User: What is the target, and where is the site?

Expert: It is a segment of the alpha subunit of F0F1 ATP synthase from Betaproteobacteria. The site combines a largely helical surface with a short strand.

User: The target sequence is: MQVWELAVSLYAVNNGYLDEVEVEKVLSFEKGLKDELKNKHADLIGRIEDTKELSKEDEAALKDIVASFKSGGSY

The starting binder, a nanobody, is: QVQLQESGGGLVQPGGSLRLSCAASGRTSDNETYGWFRQAPGKGREFVASIITKIGFIDYTDSVKGRFTISRDNAKNTMYLQMNNLKPEDTATYYCARLTMPERPGRLEFTMHWGQGTQVTVSS

This is the structural model for those sequences.
Amino acid sequence: MQVWELAVSLYAVNNGYLDEVEVEKVLSFEKGLKDELKNKHADLIGRIEDTKELSKEDEAALKDIVASFKSGGSY
Amino acid sequence: QVQLQESGGGLVQPGGSLRLSCAASGRTSDNETYGWFRQAPGKGREFVASIITKIGFIDYTDSVKGRFTISRDNAKNTMYLQMNNLKPEDTATYYCARLTMPERPGRLEFTMHWGQGTQVTVSS
Repeated sequence: MQVWELAVSLYAVNNGYLDEVEVEKVLSFEKGLKDELKNKHADLIGRIEDTKELSKEDEAALKDIVASFKSGGSY
Repeated sequence: QVQLQESGGGLVQPGGSLRLSCAASGRTSDNETYGWFRQAPGKGREFVASIITKIGFIDYTDSVKGRFTISRDNAKNTMYLQMNNLKPEDTATYYCARLTMPERPGRLEFTMHWGQGTQVTVSS
């Protein structure tokens, strides 16, 4: 597990993205979100891993990605 | 500012058990992840287990699932790693880690704090 994976999980918890996710689905939500980021947003997670930061621009992108993933229901 | 102090390492036979402790001084937030990492000679540092303090979400690397258990005592600011059925491949220096996400102007910064490490040796 890389730093970006831990960071994304902590970010999602701290910003309430898991609040409506049922406890038994939290692991699959986490896995599905991280798989989406690896497959479709490698530049974003690469910047997080390399810089250990989330810029305002990248945070906005991450928010949109998480919201779309959460509403899409594929977890 | 935050200090992490590991203890509980040692020499144990295969199949044995150890319990590692990580005491954190100065902790006051629930916006953190605590974890255990390990580093064997000649290898990089690898993830073992983590707990996100706010919701108690726990994750393990596959090779330790079912054998290791992470836990936390909030009153003592102490995290534990119970290691059962130890194997020679578990031999490593084990590090406690604390990930925080402080807000900075224009960004969030992910900061990893490390303990000094405790040696675990599993040998017949």

How should I read the comparisons?

Expert: All structures, and all verdicts on whether binding rises, falls or holds, are computed rather than measured. Each step is compared with the reference, the best design so far. Numbering runs sequentially along each chain, without an antibody scheme.

User: The first step is N31K in CDR1, where Asn31 rests against target Asn14. Does it enhance affinity?

Expert: Yes, predicted affinity is enhanced, and this becomes the reference. Lys31 keeps the contact and adds a hydrogen bond from its backbone to Asn14. Binder Phe47 also reaches target Leu6, and binder Leu108 reaches target Glu59, so slightly different seating may contribute.

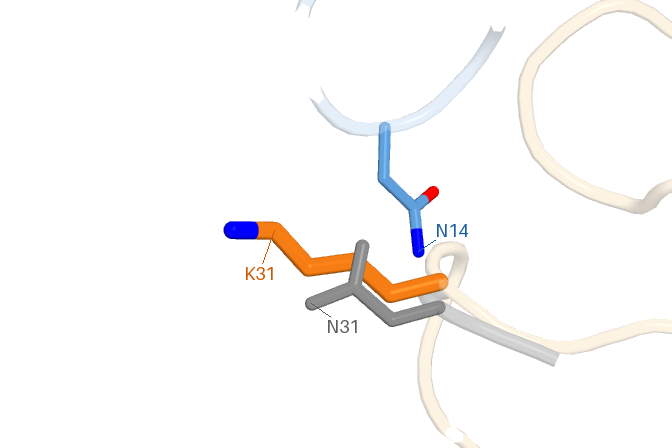
N31K beside target Asn14, with the old side chain gray, the new one orange and target residues blue. The close-ups each come from a single predicted structure, whose polar contacts are dashed; the text counts only contacts that most of the models share.

User: In CDR2, Phe57 covers target Val26, Leu27 and Glu30; in CDR3, Met101 touches target Tyr11 and Asn14. How would you categorise F57G+M101P?

Expert: Strongly affinity-reducing in the prediction, so the reference stays. No reliable pose emerges. Glycine removes a hydrophobic side chain and proline constrains the loop backbone; either could be responsible.

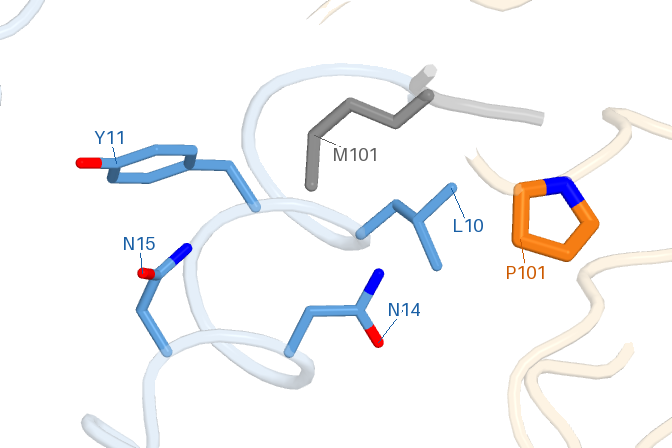
M101P laid onto the earlier design's pose, near target Leu10, Tyr11, Asn14 and Asn15.

User: Lys31 bonds to target Asn14, while Phe110 in CDR3 lies against target Ala7, Ile48 and Lys52 through Leu54. Does binding get worse or better with K31T+F110Y?

Expert: Worse, the model suggests, and neither is kept. Thr31 loses the hydrogen bond. Tyr110 keeps a backbone bond to target Lys52 and reaches Val3, but leaves Glu53 and Leu54. Binder Gly106 also loses its backbone bond to target Lys56. CDR3 may sit less well along the strand, though the substitutions cannot be separated.

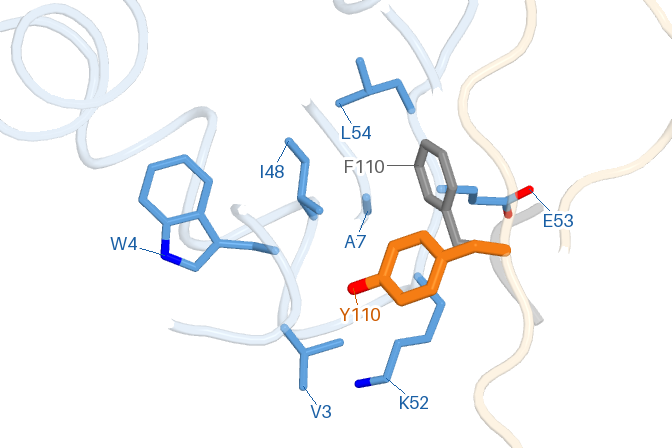
F110Y among target Val3, Trp4, Ala7, Ile48, Lys52, Glu53 and Leu54.

User: Glu103 in CDR3 has no lasting contact with the target. Is E103R deleterious?

Expert: No, it is predicted to be advantageous and joins the reference. Arg103 forms a salt bridge with target Glu59, while binder Leu108 loses its contact there. Replacing a negative charge with a long, positive side chain probably suits this acidic spot.

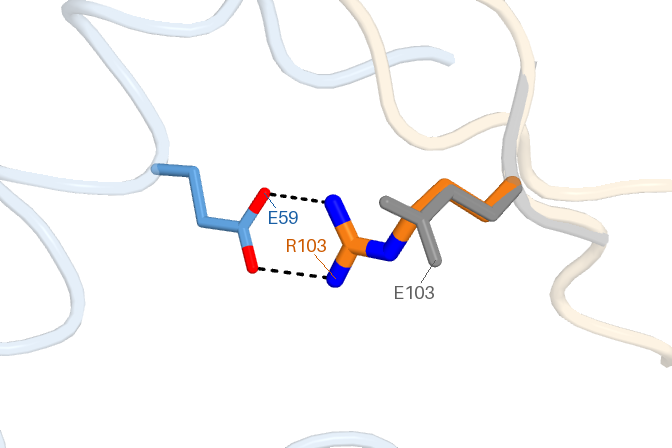
E103R beside target Glu59.

User: Ser50 in CDR2 only grazes target Leu6. Is S50T better, worse or the same?

Expert: Far worse in the prediction, and it is dropped. Thr50 lies against target Met1 and Leu6, and binder Ile55 reaches target Leu18. These added contacts do not explain the loss; perhaps the extra methyl group crowds a tight space.

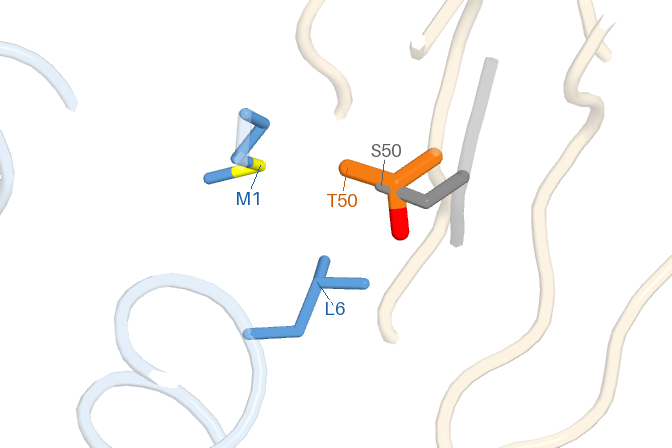
S50T near target Met1 and Leu6.

User: Lys31 still touches and bonds to target Asn14. Does K31V enhance affinity?

Expert: No, computed affinity is diminished, so lysine stays. Val31 touches Asn14 without the hydrogen bond. Since that bond uses the binder's backbone, a short, branched side chain may hinder it indirectly by shifting the loop.

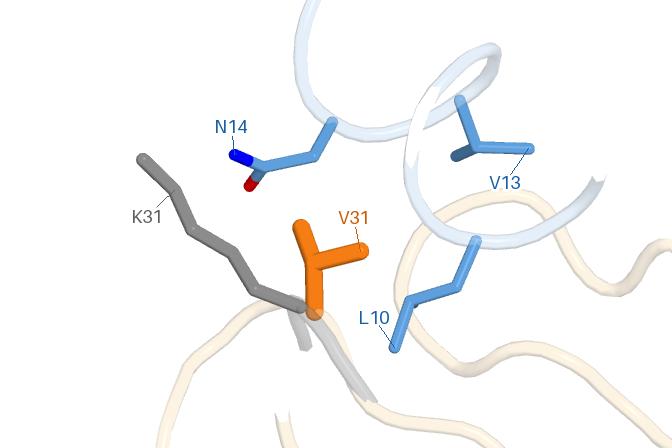
K31V near target Leu10, Val13 and Asn14.

User: Phe57 covers target Val26, Leu27 and Glu30, and Phe110 sits between the target's first helix and its strand. Which category fits F57S+F110W?

Expert: Affinity-reducing, as modelled, and neither carries forward. Ser57 trades its packing for a hydrogen bond to target Glu30. Trp110 retains most contacts but loses target Leu54. Lost hydrophobic cover at 57 or excess bulk at 110 could each account for it.

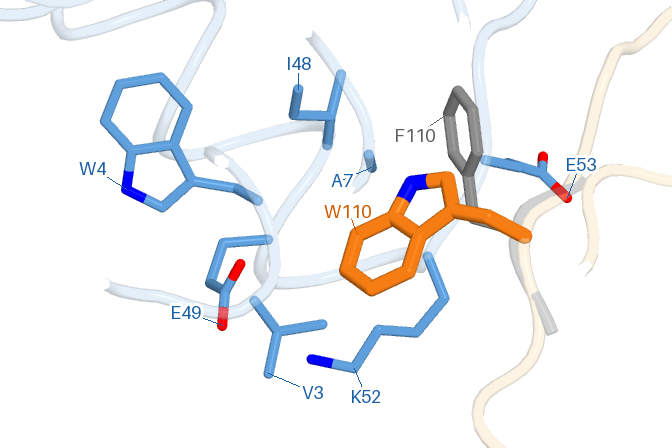
F110W among target Val3, Trp4, Ala7, Ile48, Glu49, Lys52 and Glu53.

User: Glu32 in CDR1 just brushes target Leu10. Does E32V make binding worse or better?

Expert: Most likely neither, by the prediction, so the reference stands. Val32 makes equally little contact, which suggests that a hydrophobic group has little to gain here.

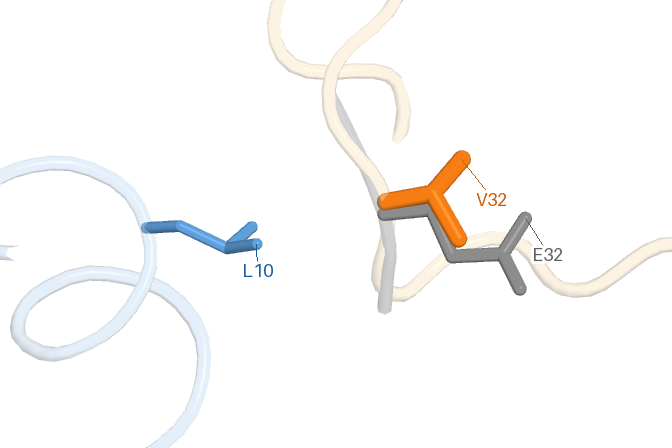
E32V near target Leu10.

User: Is E32D, at that same marginal contact with target Leu10, deleterious?

Expert: Yes, it is predicted to be deleterious, and Glu32 stays. Asp32 also only skims Leu10, so contacts offer no explanation. As valine is tolerated, shortening alone seems insufficient; a charge held nearer the backbone might disturb the loop.

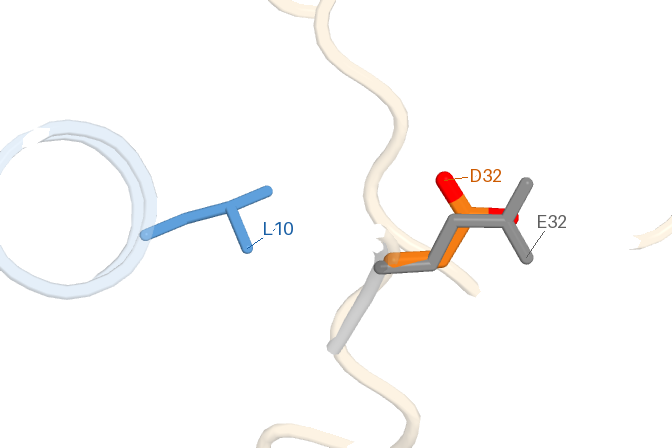
E32D near target Leu10.

User: In CDR3, Leu99 touches target Leu6 and Leu10, and Met101 now touches Leu10, Tyr11 and Asn14. Is L99M+M101L better, worse or the same?

Expert: Better, as computed, and both enter the reference. Met99 keeps target Leu6, and Leu101 keeps Leu10 and Tyr11. Binder Phe110 gains target Val3 and Leu6 while leaving Ile48, and binder Leu108 regains target Glu59. The pair may fit the hydrophobic helix face more snugly, though neither earns credit alone. Binder Lys31 loses its hydrogen bond, so that bond appears dispensable.

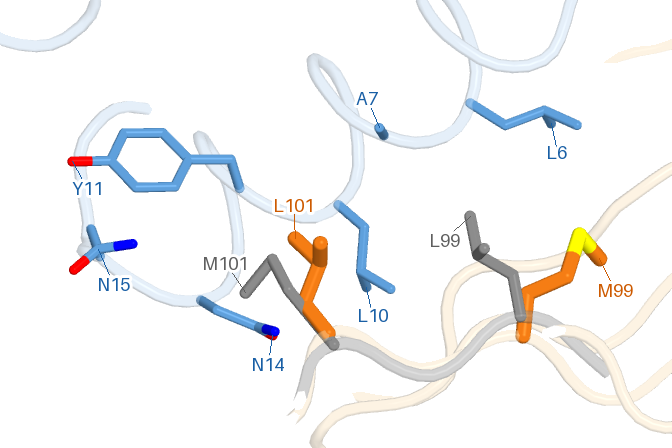
L99M+M101L against target Leu6, Ala7, Leu10, Tyr11, Asn14 and Asn15.

User: Thr33 in CDR1 grazes target Leu10, and Arg107 in CDR3 forms a salt bridge with target Glu53. Does T33F+R107E enhance affinity?

Expert: No, predicted affinity is greatly diminished, and the pair is discarded. The variant has no dependable pose. Glu107 could repel target Glu53, which already has binder Glu109 nearby, and Phe33 could be too bulky. Their shares are unknown.

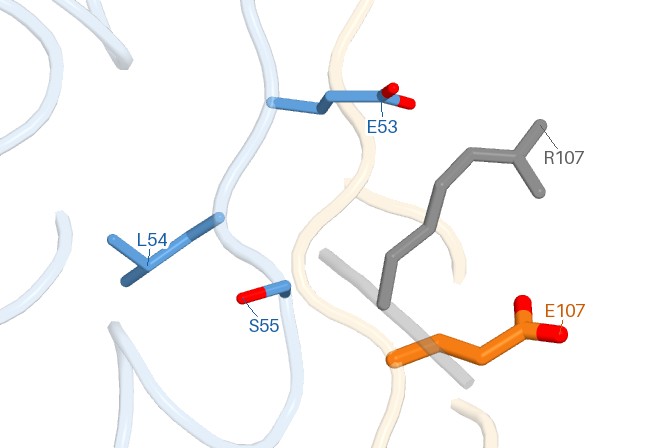
R107E laid onto the earlier design's pose, beside target Glu53, Leu54 and Ser55.

User: Leu108 in CDR3 nestles against target Tyr11, Leu54 and Glu59, with a backbone bond to Leu54. How would you categorise L108A?

Expert: Strongly affinity-reducing in the model, so leucine stays. Ala108 keeps the backbone bond but loses all that packing. Binder Lys31 and Ile55 also lose their contacts with target Asn14 and Val13, respectively. Leucine probably anchors the loop by filling the space between helix and strand.

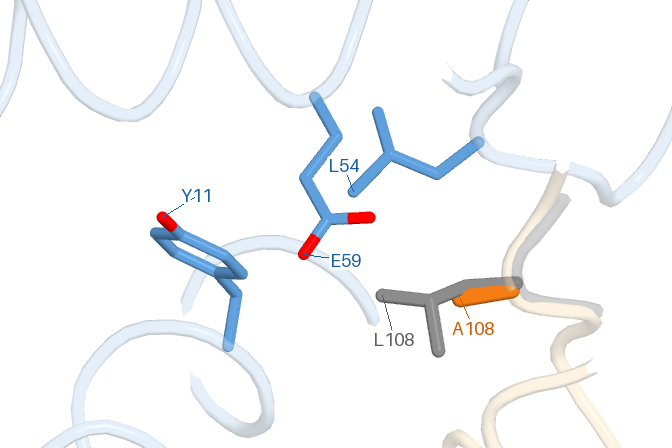
L108A near target Tyr11, Leu54 and Glu59.

User: Lys31 touches target Asn14, and Leu101 touches target Leu10 and Tyr11. Does binding get worse or better with K31R+L101F?

Expert: Worse is the prediction, and the reference is unchanged. Arg31 bonds to the backbone of target Asn14, and Phe101 adds target Ala7 and Leu54. The extra contacts leave the decline unexplained; either larger side chain might strain the fit.

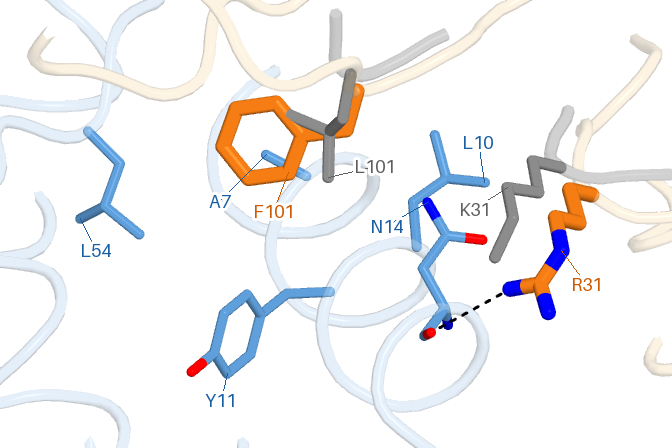
K31R+L101F near target Ala7, Leu10, Tyr11, Asn14 and Leu54.

User: Thr33 makes only glancing contact with target Leu10. Is T33A deleterious?

Expert: Yes, severely so in the prediction, and threonine stays. Ala33 rests against target Leu6 and Leu10, but binder Phe110 loses target Val3 and Leu6, and binder Leu108 loses target Glu59. Threonine may support the arrangement of the loops, a role that both a smaller and a much larger residue could upset.

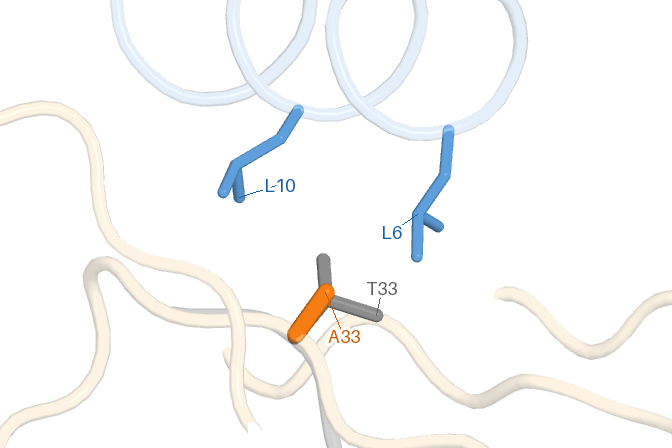
T33A near target Leu6 and Leu10.

User: Arg107 lies along target Glu53 and pairs with its charge. Is R107M better, worse or the same?

Expert: About the same, as modelled, so Arg107 remains. Met107 keeps the packing without the salt bridge. A positive charge therefore seems optional, although a negative one may still be unwelcome.

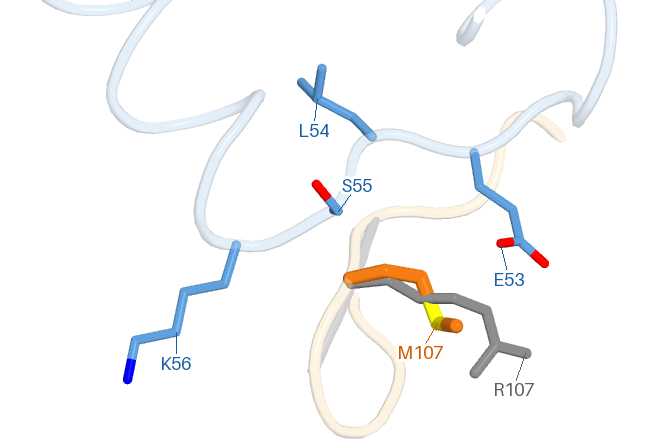
R107M beside target Glu53, Leu54, Ser55 and Lys56.

User: Tyr34 in CDR1 has no persistent target contact, and Phe57 covers target Val26, Leu27 and Glu30. Does Y34L+F57L enhance affinity?

Expert: Yes, predicted affinity is enhanced, and both join the reference. Leu34 stays clear of the target, and Leu57 covers the same patch as phenylalanine. Binder Ile52 gains target Leu10 and binder Leu101 gains target Ala7, although binder Asp59 approaches the like-charged target Glu30. Leucine may fit the patch better, or Leu34 may help from within the binder.

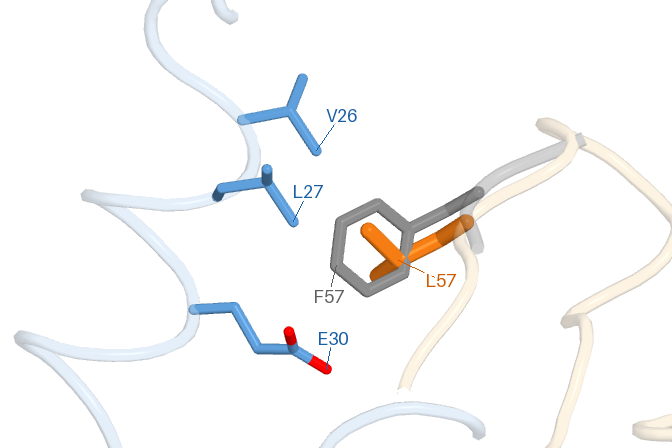
F57L against target Val26, Leu27 and Glu30.

User: Which design is best overall?

Expert: The one carrying N31K+Y34L+F57L+L99M+M101L+E103R. It is predicted to bind far better than the start, with a confidently modelled interface.

Its sequence is: QVQLQESGGGLVQPGGSLRLSCAASGRTSDKETLGWFRQAPGKGREFVASIITKIGLIDYTDSVKGRFTISRDNAKNTMYLQMNNLKPEDTATYYCARMTLPRRPGRLEFTMHWGQGTQVTVSS

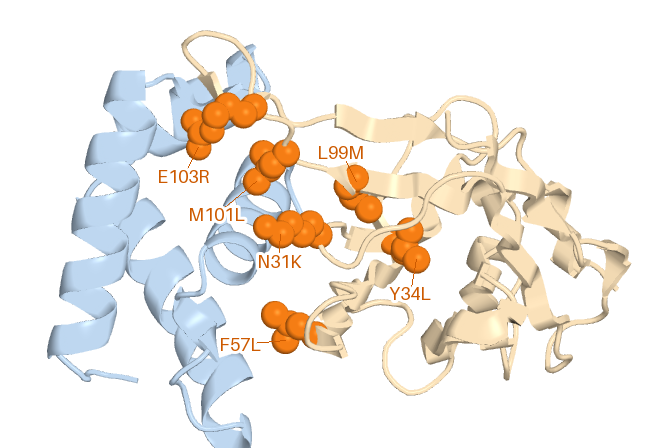
The final complex, with the target pale blue, the binder pale orange and side chains that differ from the start as orange spheres.

User: What does this target want from a binder?

Expert: The predictions favor hydrophobic cover of its first helix, backbone pairing with its strand, and a positive charge near its Glu59.

CDR3 carries much of this. Binder Leu108 has the clearest support, packing against target Tyr11 and Leu54. Binder Met99, Leu101 and Phe110 cover target Val3, Leu6, Ala7, Leu10 and Tyr11 between them. The backbones of binder Gly106, Leu108 and Phe110 bond to target Lys56, Leu54 and Lys52, respectively, and binder Arg103 supplies the charge.

Elsewhere, the predictions favor binder Lys31 beside target Asn14 and a hydrophobic residue such as leucine at binder position 57, over target Val26 and Leu27. Binder Ile52 and Ile55, never varied, cover target Val13. Binder Ser50 and Thr33 are best retained despite their slight contacts, while valine at 32 and methionine at 107 are tolerated.

In the binder, the predictions argue against alanine at 108 or 33, threonine at 50, valine at 31 and aspartate at 32. Larger aromatics at 33, 101 or 110, proline at 101, tiny residues at 57, threonine or arginine at 31 and glutamate at 107 are also suspect, but appear only in paired substitutions. Extra contacts alone are no assurance of better predicted binding.